# Nanobody mutations at the surface of a DUF3237 protein

The target is a DUF3237 domain-containing protein.

Target sequence: MLGERIGESTGKVTSQRVLPNPGGGPRIETSIQETGSLLGVKDTETATYIAVARPDGSLFGEGQGIVMSQEGDMATWVGQGVGTIKKDGSISYRGATYVQTTSPKWARLNSVAVLFEFEVDAQGNTRAQLYEWK

Starting nanobody, numbered sequentially along the chain: EVQLVESGGGVVQPGGSLRLSCAASGFDLPRENLYWYRQAAGIERELIASIEILLLAKYVKSVKGRFTISRDNSENTMYLQMNSLRAEDTGLYYCATIPANSRYRPSDLHWGQGTLVTVSS

The predicted pose of the binder on its target:
Amino acid sequence: MLGERIGESTGKVTSQRVLPNPGGGPRIETSIQETGSLLGVKDTETATYIAVARPDGSLFGEGQGIVMSQEGDMATWVGQGVGTIKKDGSISYRGATYVQTTSPKWARLNSVAVLFEFEVDAQGNTRAQLYEWK
Amino acid sequence: EVQLVESGGGVVQPGGSLRLSCAASGFDLPRENLYWYRQAAGIERELIASIEILLLAKYVKSVKGRFTISRDNSENTMYLQMNSLRAEDTGLYYCATIPANSRYRPSDLHWGQGTLVTVSS
Repeated sequence: MLGERIGESTGKVTSQRVLPNPGGGPRIETSIQETGSLLGVKDTETATYIAVARPDGSLFGEGQGIVMSQEGDMATWVGQGVGTIKKDGSISYRGATYVQTTSPKWARLNSVAVLFEFEVDAQGNTRAQLYEWK
Repeated sequence: EVQLVESGGGVVQPGGSLRLSCAASGFDLPRENLYWYRQAAGIERELIASIEILLLAKYVKSVKGRFTISRDNSENTMYLQMNSLRAEDTGLYYCATIPANSRYRPSDLHWGQGTLVTVSS
């Protein structure tokens, strides 16, 4: 069950790397830089994920990131999601991240799954919405 | 059977715009790597824009910032938006695709018939 939206971000793809895949399909590492907010705290995020195409045409991504506020708050996350190619050609991923932080402002996230909706278009624009699983 | 049909070519003045379309039939375009090529008279066909699965769109220097490759998967169609056209953009434009899960070989590309773009002053 999705809870309230607890975060939002927009950004850009900063790099991509083609990785080996014994199965022969694309396996792509993508790095992004985003800005937004998390629990009302403005942040910047640096993240990298690896995505593969699955036989049914869906995408599977696995990644990690670092979120920082200008006030010295820091959080890290790991996560996974499933992606689909939308009608406009962008890729939409949905999944969960698991946060670790010592920030008092973000500390309640240490004990919850954070669900996300993440989109990346062919021009490298990204956006994300974050929700607490309650 | 795989078929690609280009449309949208024509005559335009320098500085003008055209939108090329490439409609696919006989296969599922969202699972394909997508390319636009052009061929000016007396020159070999050159790649000008691409969308490969999971990768960002890429462009050759001569069209970057002026052309945009895109797709509409609901119409099984890809596009090339061409802005700020120049006389040197004159040529025959081809779309091409290849399954994203195969090793690339030039002989494995599926080609359209081409659509003519003429930029005349």

Every structure here, and every verdict on whether a mutation strengthens, weakens or maintains binding, comes from computation rather than measurement.

## The CDR2 loop

Step 1. What happens when the binder takes I53→W, L56→S and A57→N together, all in CDR2?

Result: Predicted affinity decreases. In the starting binder, I53 grazes target P26, I28 and I85, while L56 rests against target V13, Q16 and G124. The backbones of binder L56 and A57 hydrogen-bond to target Q16 and A122, respectively. The variant cannot be placed reliably on the target, so its contacts are unknown. A bulky tryptophan could crowd the loop and serine offers little nonpolar surface, but no single mutation can be blamed. The starting design remains the running best.

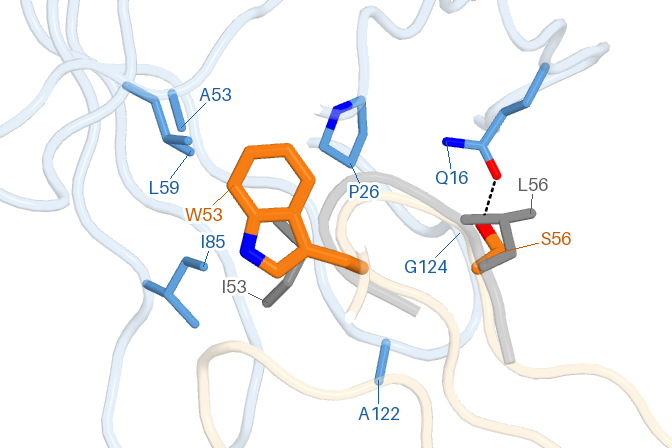
Binder L56→S and I53→W near target Q16, P26, L59, I85 and G124, with old side chains in gray, new ones in orange and target residues in blue. These views use one predicted model apiece and draw its polar contacts as dashes; a bond that most other predictions lack is treated as absent in the text.

Step 2. How does the binder fare with A57→I alone?

Result: The mutation decreases predicted affinity, and A57 stays. Its hydrogen bond with target A122 runs from backbone to backbone, so it depends on the two chains lying close together. A larger, branched side chain may hinder that approach, although there is no trustworthy model of the variant complex to confirm it.

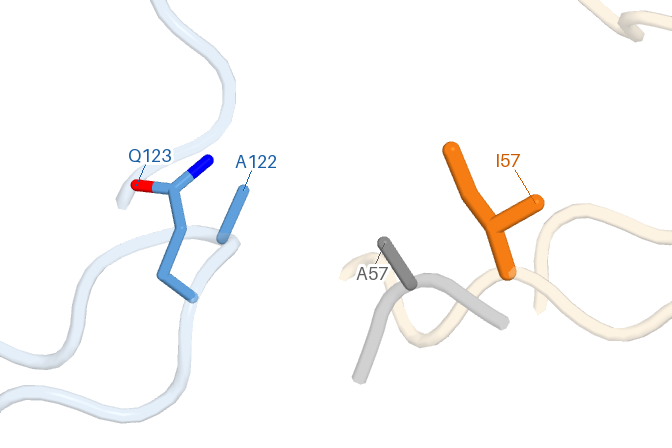
Binder A57→I beside target A122 and Q123.

Step 3. What does L56→V do, one position earlier in the loop?

Result: Predicted affinity increases. Valine keeps leucine's contacts with target V13, Q16 and G124, preserves the backbone hydrogen bond to Q16, and also meets target Q123. It is shorter than leucine but still nonpolar, and it favors an extended backbone, which may help this stretch settle against the target. V56 joins the running best.

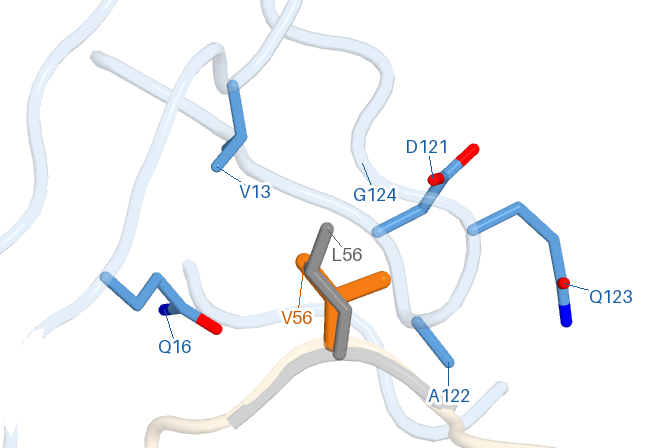
Binder L56→V among target V13, Q16, Q123 and G124.

Step 4. What comes of I51→F, at the beginning of CDR2?

Result: There is a large decrease in predicted affinity. Binder I51 only brushes target A122, so there is little direct contact to lose. The variant has no dependable bound arrangement, and the contacts leave the size of the drop unexplained. The loop, with its present neighbors, may have trouble accommodating a rigid ring. The running best keeps I51.

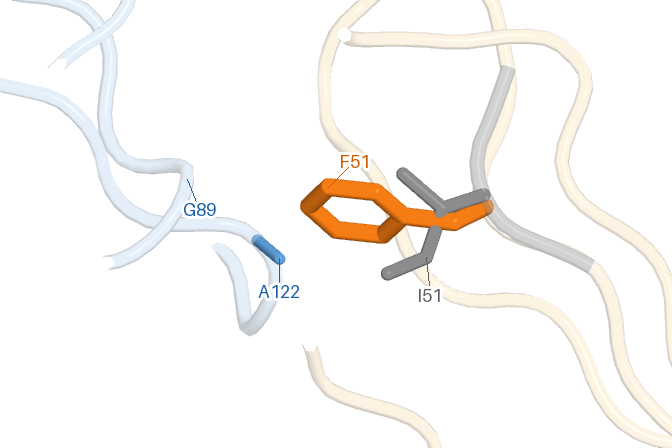
Binder I51→F, overlaid on the earlier design's pose, near target G89 and A122.

Step 5. How does the interface respond to L55→Y?

Result: Predicted affinity decreases. Binder L55 lies against target Q16 and I28, and tyrosine holds on to both while reaching target V18. Elsewhere, however, binder L54 loses target P26, binder V56 loses target Q123, and framework residue R71 loses target G89. The ring seems to gain its local contact at the cost of shifting the rest of the binder, and it is not carried forward.

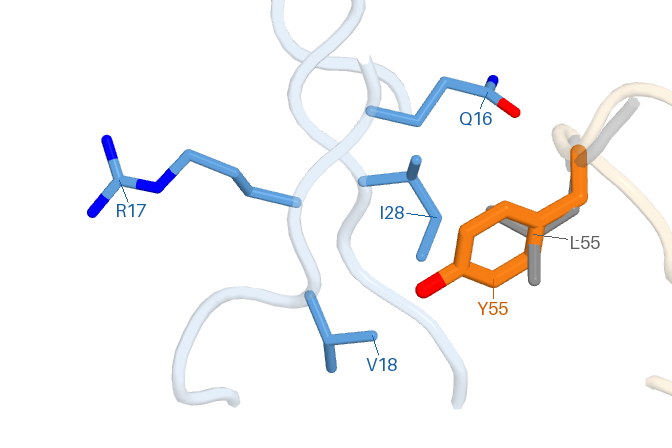
Binder L55→Y with target Q16, R17, V18 and I28.

Step 6. What is the effect of I53→L, which moves a branch in the side chain without changing its size?

Result: This swap increases predicted affinity. Where isoleucine only skims target P26, I28 and I85, leucine sits firmly against target P26 and L59. In CDR1, binder R31 also gains a hydrogen bond to the backbone of target G57. Branching farther from the backbone probably suits the shape of this nonpolar patch. The running best now carries L53 and V56.

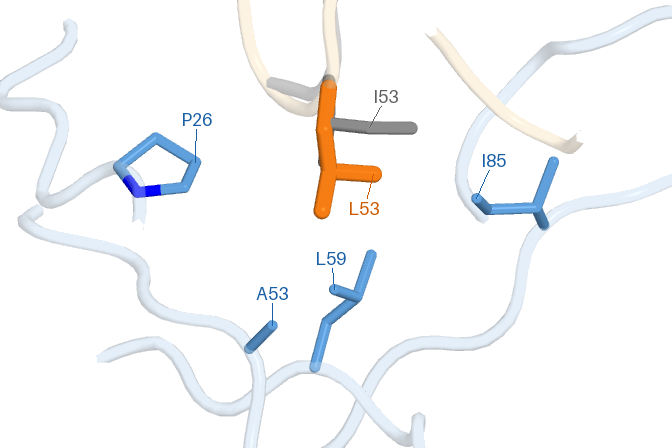
Binder I53→L near target P26, A53, L59 and I85.

## CDR1, CDR3 and position 55

Step 7. What follows from combining P30→I in CDR1, L55→M in CDR2 and R103→T in CDR3?

Result: Together they increase predicted affinity, and all three enter the running best. Binder P30 has no lasting contact with the target, whereas I30 leans on target I85, a natural pairing of aliphatic side chains. The flexible M55 keeps target Q16 and I28 and extends to V18. Binder position 103 makes no stable contact before or after. The contacts point to position 30 or 55, but this step cannot divide the credit.

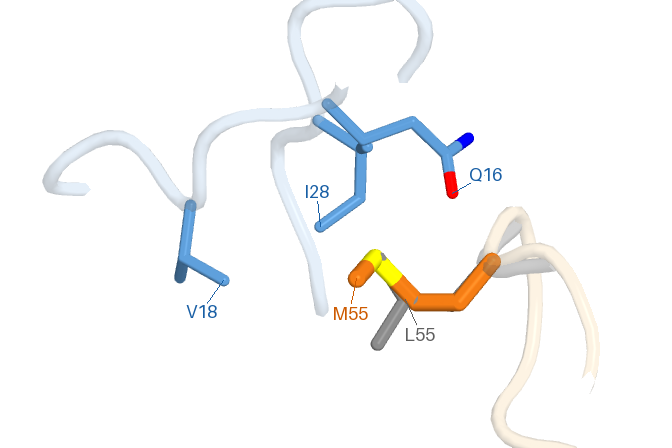
Binder L55→M beside target Q16, V18 and I28.

Step 8. What if T103→R restores the arginine in CDR3?

Result: Predicted affinity is essentially unchanged. Neither the small, neutral threonine nor the long, charged arginine engages the target consistently. The gain in step 7 therefore probably comes from one or both of the other mutations. The running best retains T103.

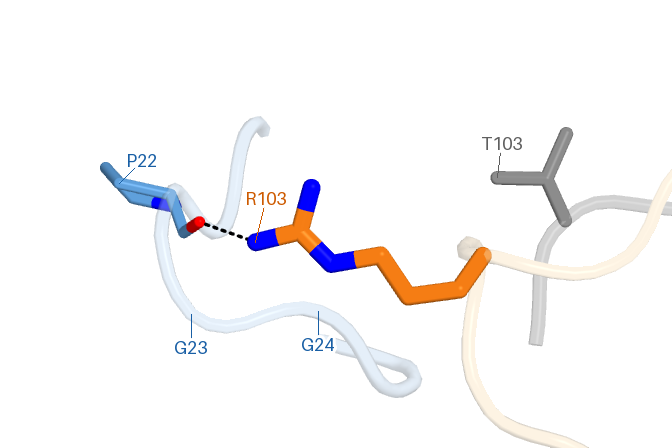
Binder T103→R with target P22, G23 and G24.

Step 9. How do I30→Y in CDR1 and N101→G and P106→E in CDR3 work as a set?

Result: The set decreases predicted affinity and is dropped. Tyrosine makes only glancing contact with target I85, where isoleucine sits snugly, and binder M55 loses target V18. Position 101 of the binder skims target G25 and P26 with either residue, and position 106 has no regular partner in either form. Looser packing at target I85 is a plausible cause, but adding a glycine and removing a proline could also make CDR3 floppier.

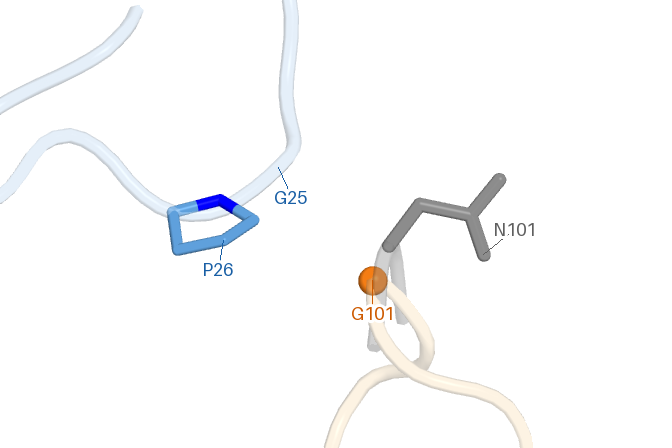
Binder N101→G next to target G25 and P26.

Step 10. What does R31→G do in CDR1?

Result: Predicted affinity decreases. Binder R31 hydrogen-bonds to the backbone of target G57 and lies against G57 and I85. Glycine maintains none of this, and binder M55 again slips off target V18. Arginine likely suits this spot because its polar tip can donate hydrogen bonds while its long stem covers nonpolar surface. R31 stays.

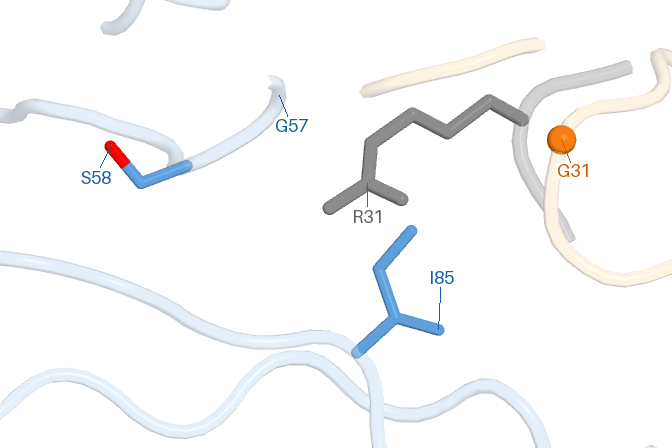
Binder R31→G near target G57, S58 and I85.

## CDR2 and the target's strands

Step 11. What happens with L54→G, in the middle of CDR2?

Result: Predicted affinity decreases sharply. Binder L54 nestles among target P26, I28, A51, V52 and L59, a hydrophobic cluster formed mostly by strands. Glycine preserves the backbone hydrogen bond to target Q16 but gives up all of that packing, and binder L53 loses target P26 too. Since the hydrogen bond survives, burial of the leucine appears to be what matters. The running best keeps L54.

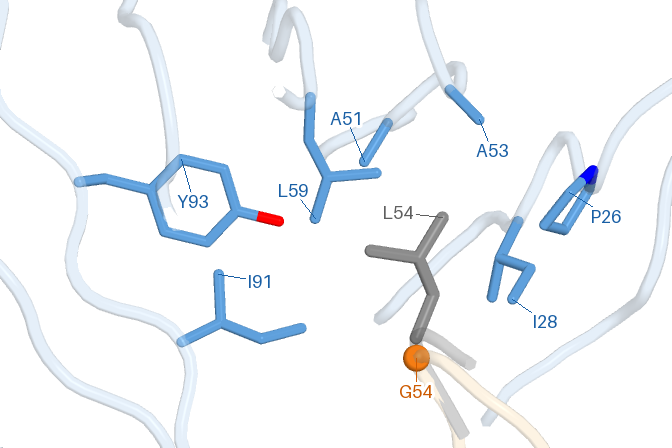
Binder L54→G among target P26, I28, A51, L59 and Y93.

Step 12. How does I51→F fare on the current running best?

Result: Here predicted affinity increases, and F51 is adopted. The ring presses against target G89 and A122, where isoleucine hardly reaches A122. Such small residues leave backbone exposed for a flat ring to cover, which apparently outweighs binder M55 losing target V18 and binder V56 losing its packing against target Q16.

The same mutation causes a large decrease in step 4. Since then the binder has acquired I30, L53, M55 and T103, and some part of that change presumably lets the ring fit. Nearby L53 is a candidate, but no variant tests this directly.

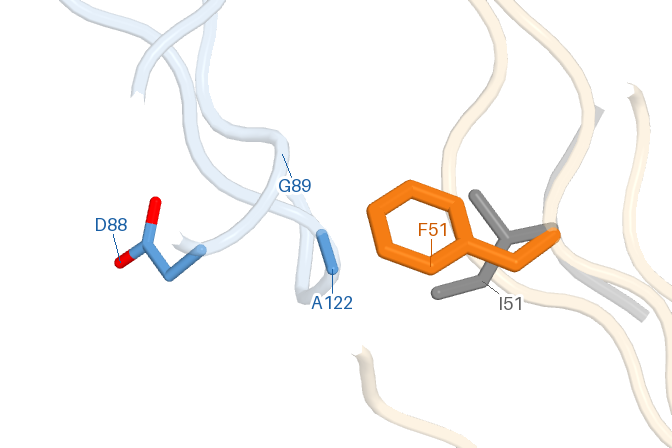
Binder I51→F beside target D88, G89 and A122.

Step 13. What is the combined effect of F51→A, L53→T and V56→N?

Result: A steep decrease in predicted affinity follows. Alanine at binder position 51 no longer reaches target G89 or A122. Binder T53 keeps target P26 but not I85, which L53 contacts in the running best. Binder N56 retains target V13 and the backbone hydrogen bond to target Q16 but loses Q123. Binder R31 also lets go of target G57, and binder L54 of target V52. Smaller or more polar side chains probably weaken the whole nonpolar face of the loop, though their separate shares are unknown. None is kept.

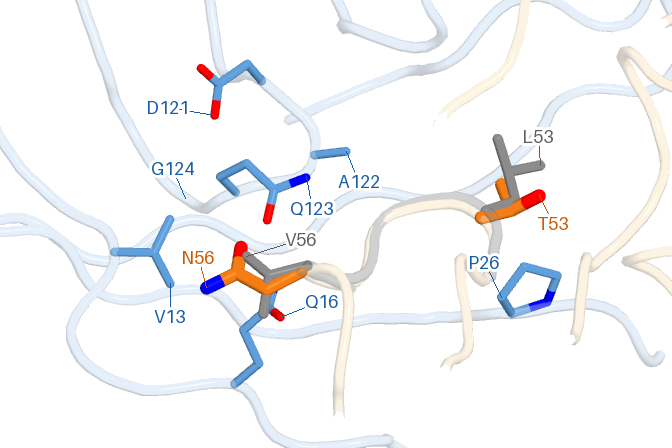
Binder V56→N and L53→T with target V13, Q16, P26 and Q123.

Step 14. What does an aromatic ring do in the hydrophobic cluster, with L54→F?

Result: It greatly decreases predicted affinity. Phenylalanine keeps the backbone hydrogen bond to target Q16 and still touches target P26, I28, V52 and L59, trading target A51 for A53 and I91. Those contacts alone do not explain the drop. Taken with the glycine variant, the outcome suggests a site that selects for leucine's size and shape as well as its oiliness. L54 remains.

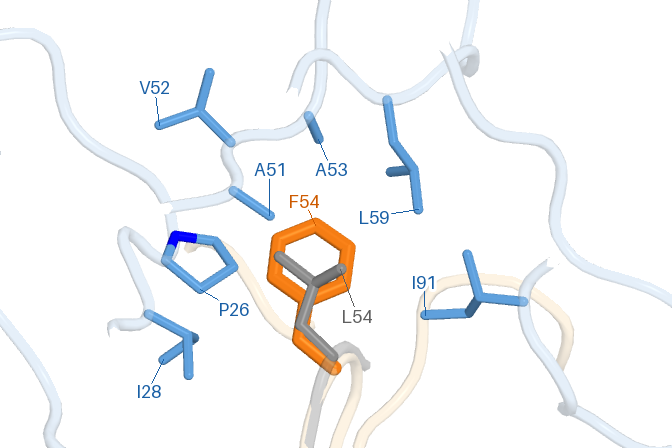
Binder L54→F among target P26, I28, A51, V52, A53, L59 and I91.

## Around the hydrophobic cluster

Step 15. What changes when M55→L brings back the original leucine?

Result: Predicted affinity holds about steady, and the running best keeps M55. Both side chains rest on target Q16 and I28, and a new packing contact between binder A57 and target A122 makes no clear difference. This hints that P30→I drives the gain in step 7. The evidence is indirect, though, because methionine reaches target V18 in that step and does not here.

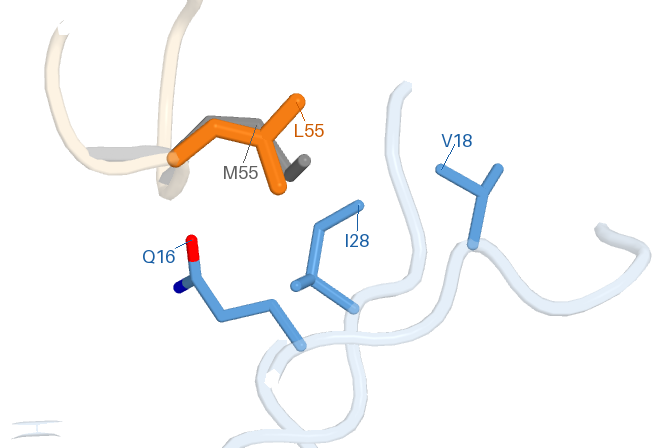
Binder M55→L near target Q16, V18 and I28.

Step 16. How does the binder respond to I30→F, F51→R and T103→Y, one in each CDR?

Result: Predicted affinity decreases substantially, and the running best stands. Binder F30 still meets target I85, and Y103, like threonine, finds no stable partner. Binder R51 keeps contact with target A122 but replaces the ring's packing against target G89 with a hydrogen bond to its backbone. Partly burying a charge may cost more than that bond repays, although the bulkier residue at position 30 could also contribute.

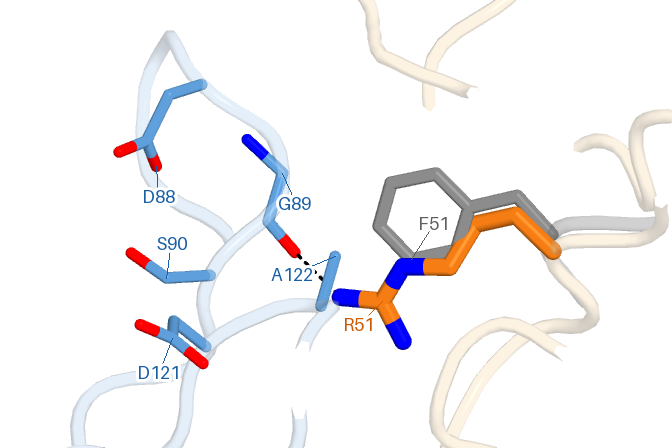
Binder F51→R with target D88, G89, S90, D121 and A122.

## What the target wants from a binder

The best design overall is the one from step 12, carrying P30→I, I51→F, I53→L, L55→M, L56→V and R103→T. Its predicted affinity is far above that of the start, and its interface is modelled with confidence.

Final sequence: EVQLVESGGGVVQPGGSLRLSCAASGFDLIRENLYWYRQAAGIERELIASFELLMVAKYVKSVKGRFTISRDNSENTMYLQMNSLRAEDTGLYYCATIPANSTYRPSDLHWGQGTLVTVSS

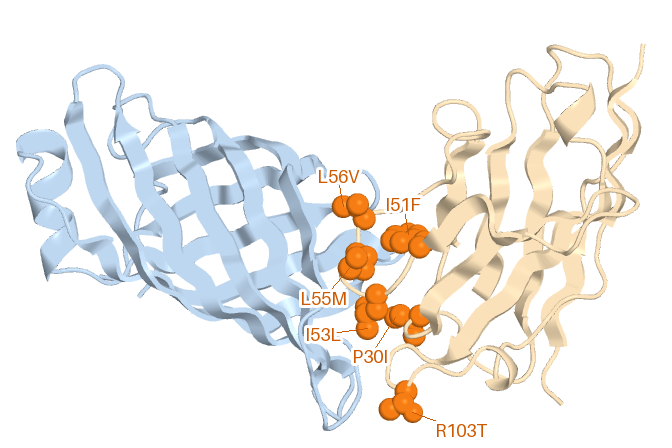
The whole final complex, with the target in pale blue, the binder in pale orange and the side chains that differ from the start as orange spheres.

The predictions favor a nonpolar CDR2 held in register by its backbone, with binder positions 54 and 56 hydrogen-bonding to target Q16 and position 57 to target A122. At the center, binder L54 fills the cluster of target P26, I28, A51, V52 and L59. Around it, the preferred binder residues are leucine at 53, leucine or methionine at 55, valine at 56 and alanine at 57. Phenylalanine at 51 helps by covering target G89 and A122, but only in a suitable sequence background.

In CDR1, the models prefer an aliphatic I30 against target I85 and an R31 that can hydrogen-bond to the target's backbone. Binder framework residues R71 to S74 meet target K86 to G89, although no mutation tests their importance. CDR3 makes little contact, and position 103 accepts threonine and arginine about equally.

The predictions weigh most clearly against glycine or phenylalanine at binder position 54, and also against tyrosine at 55, isoleucine at 57 and glycine at 31. Small or polar residues at 51, 53 and 56, arginine at 51 and aromatic rings at 30 or 53 appear only in losing combinations, so they call for caution without being individually ruled out.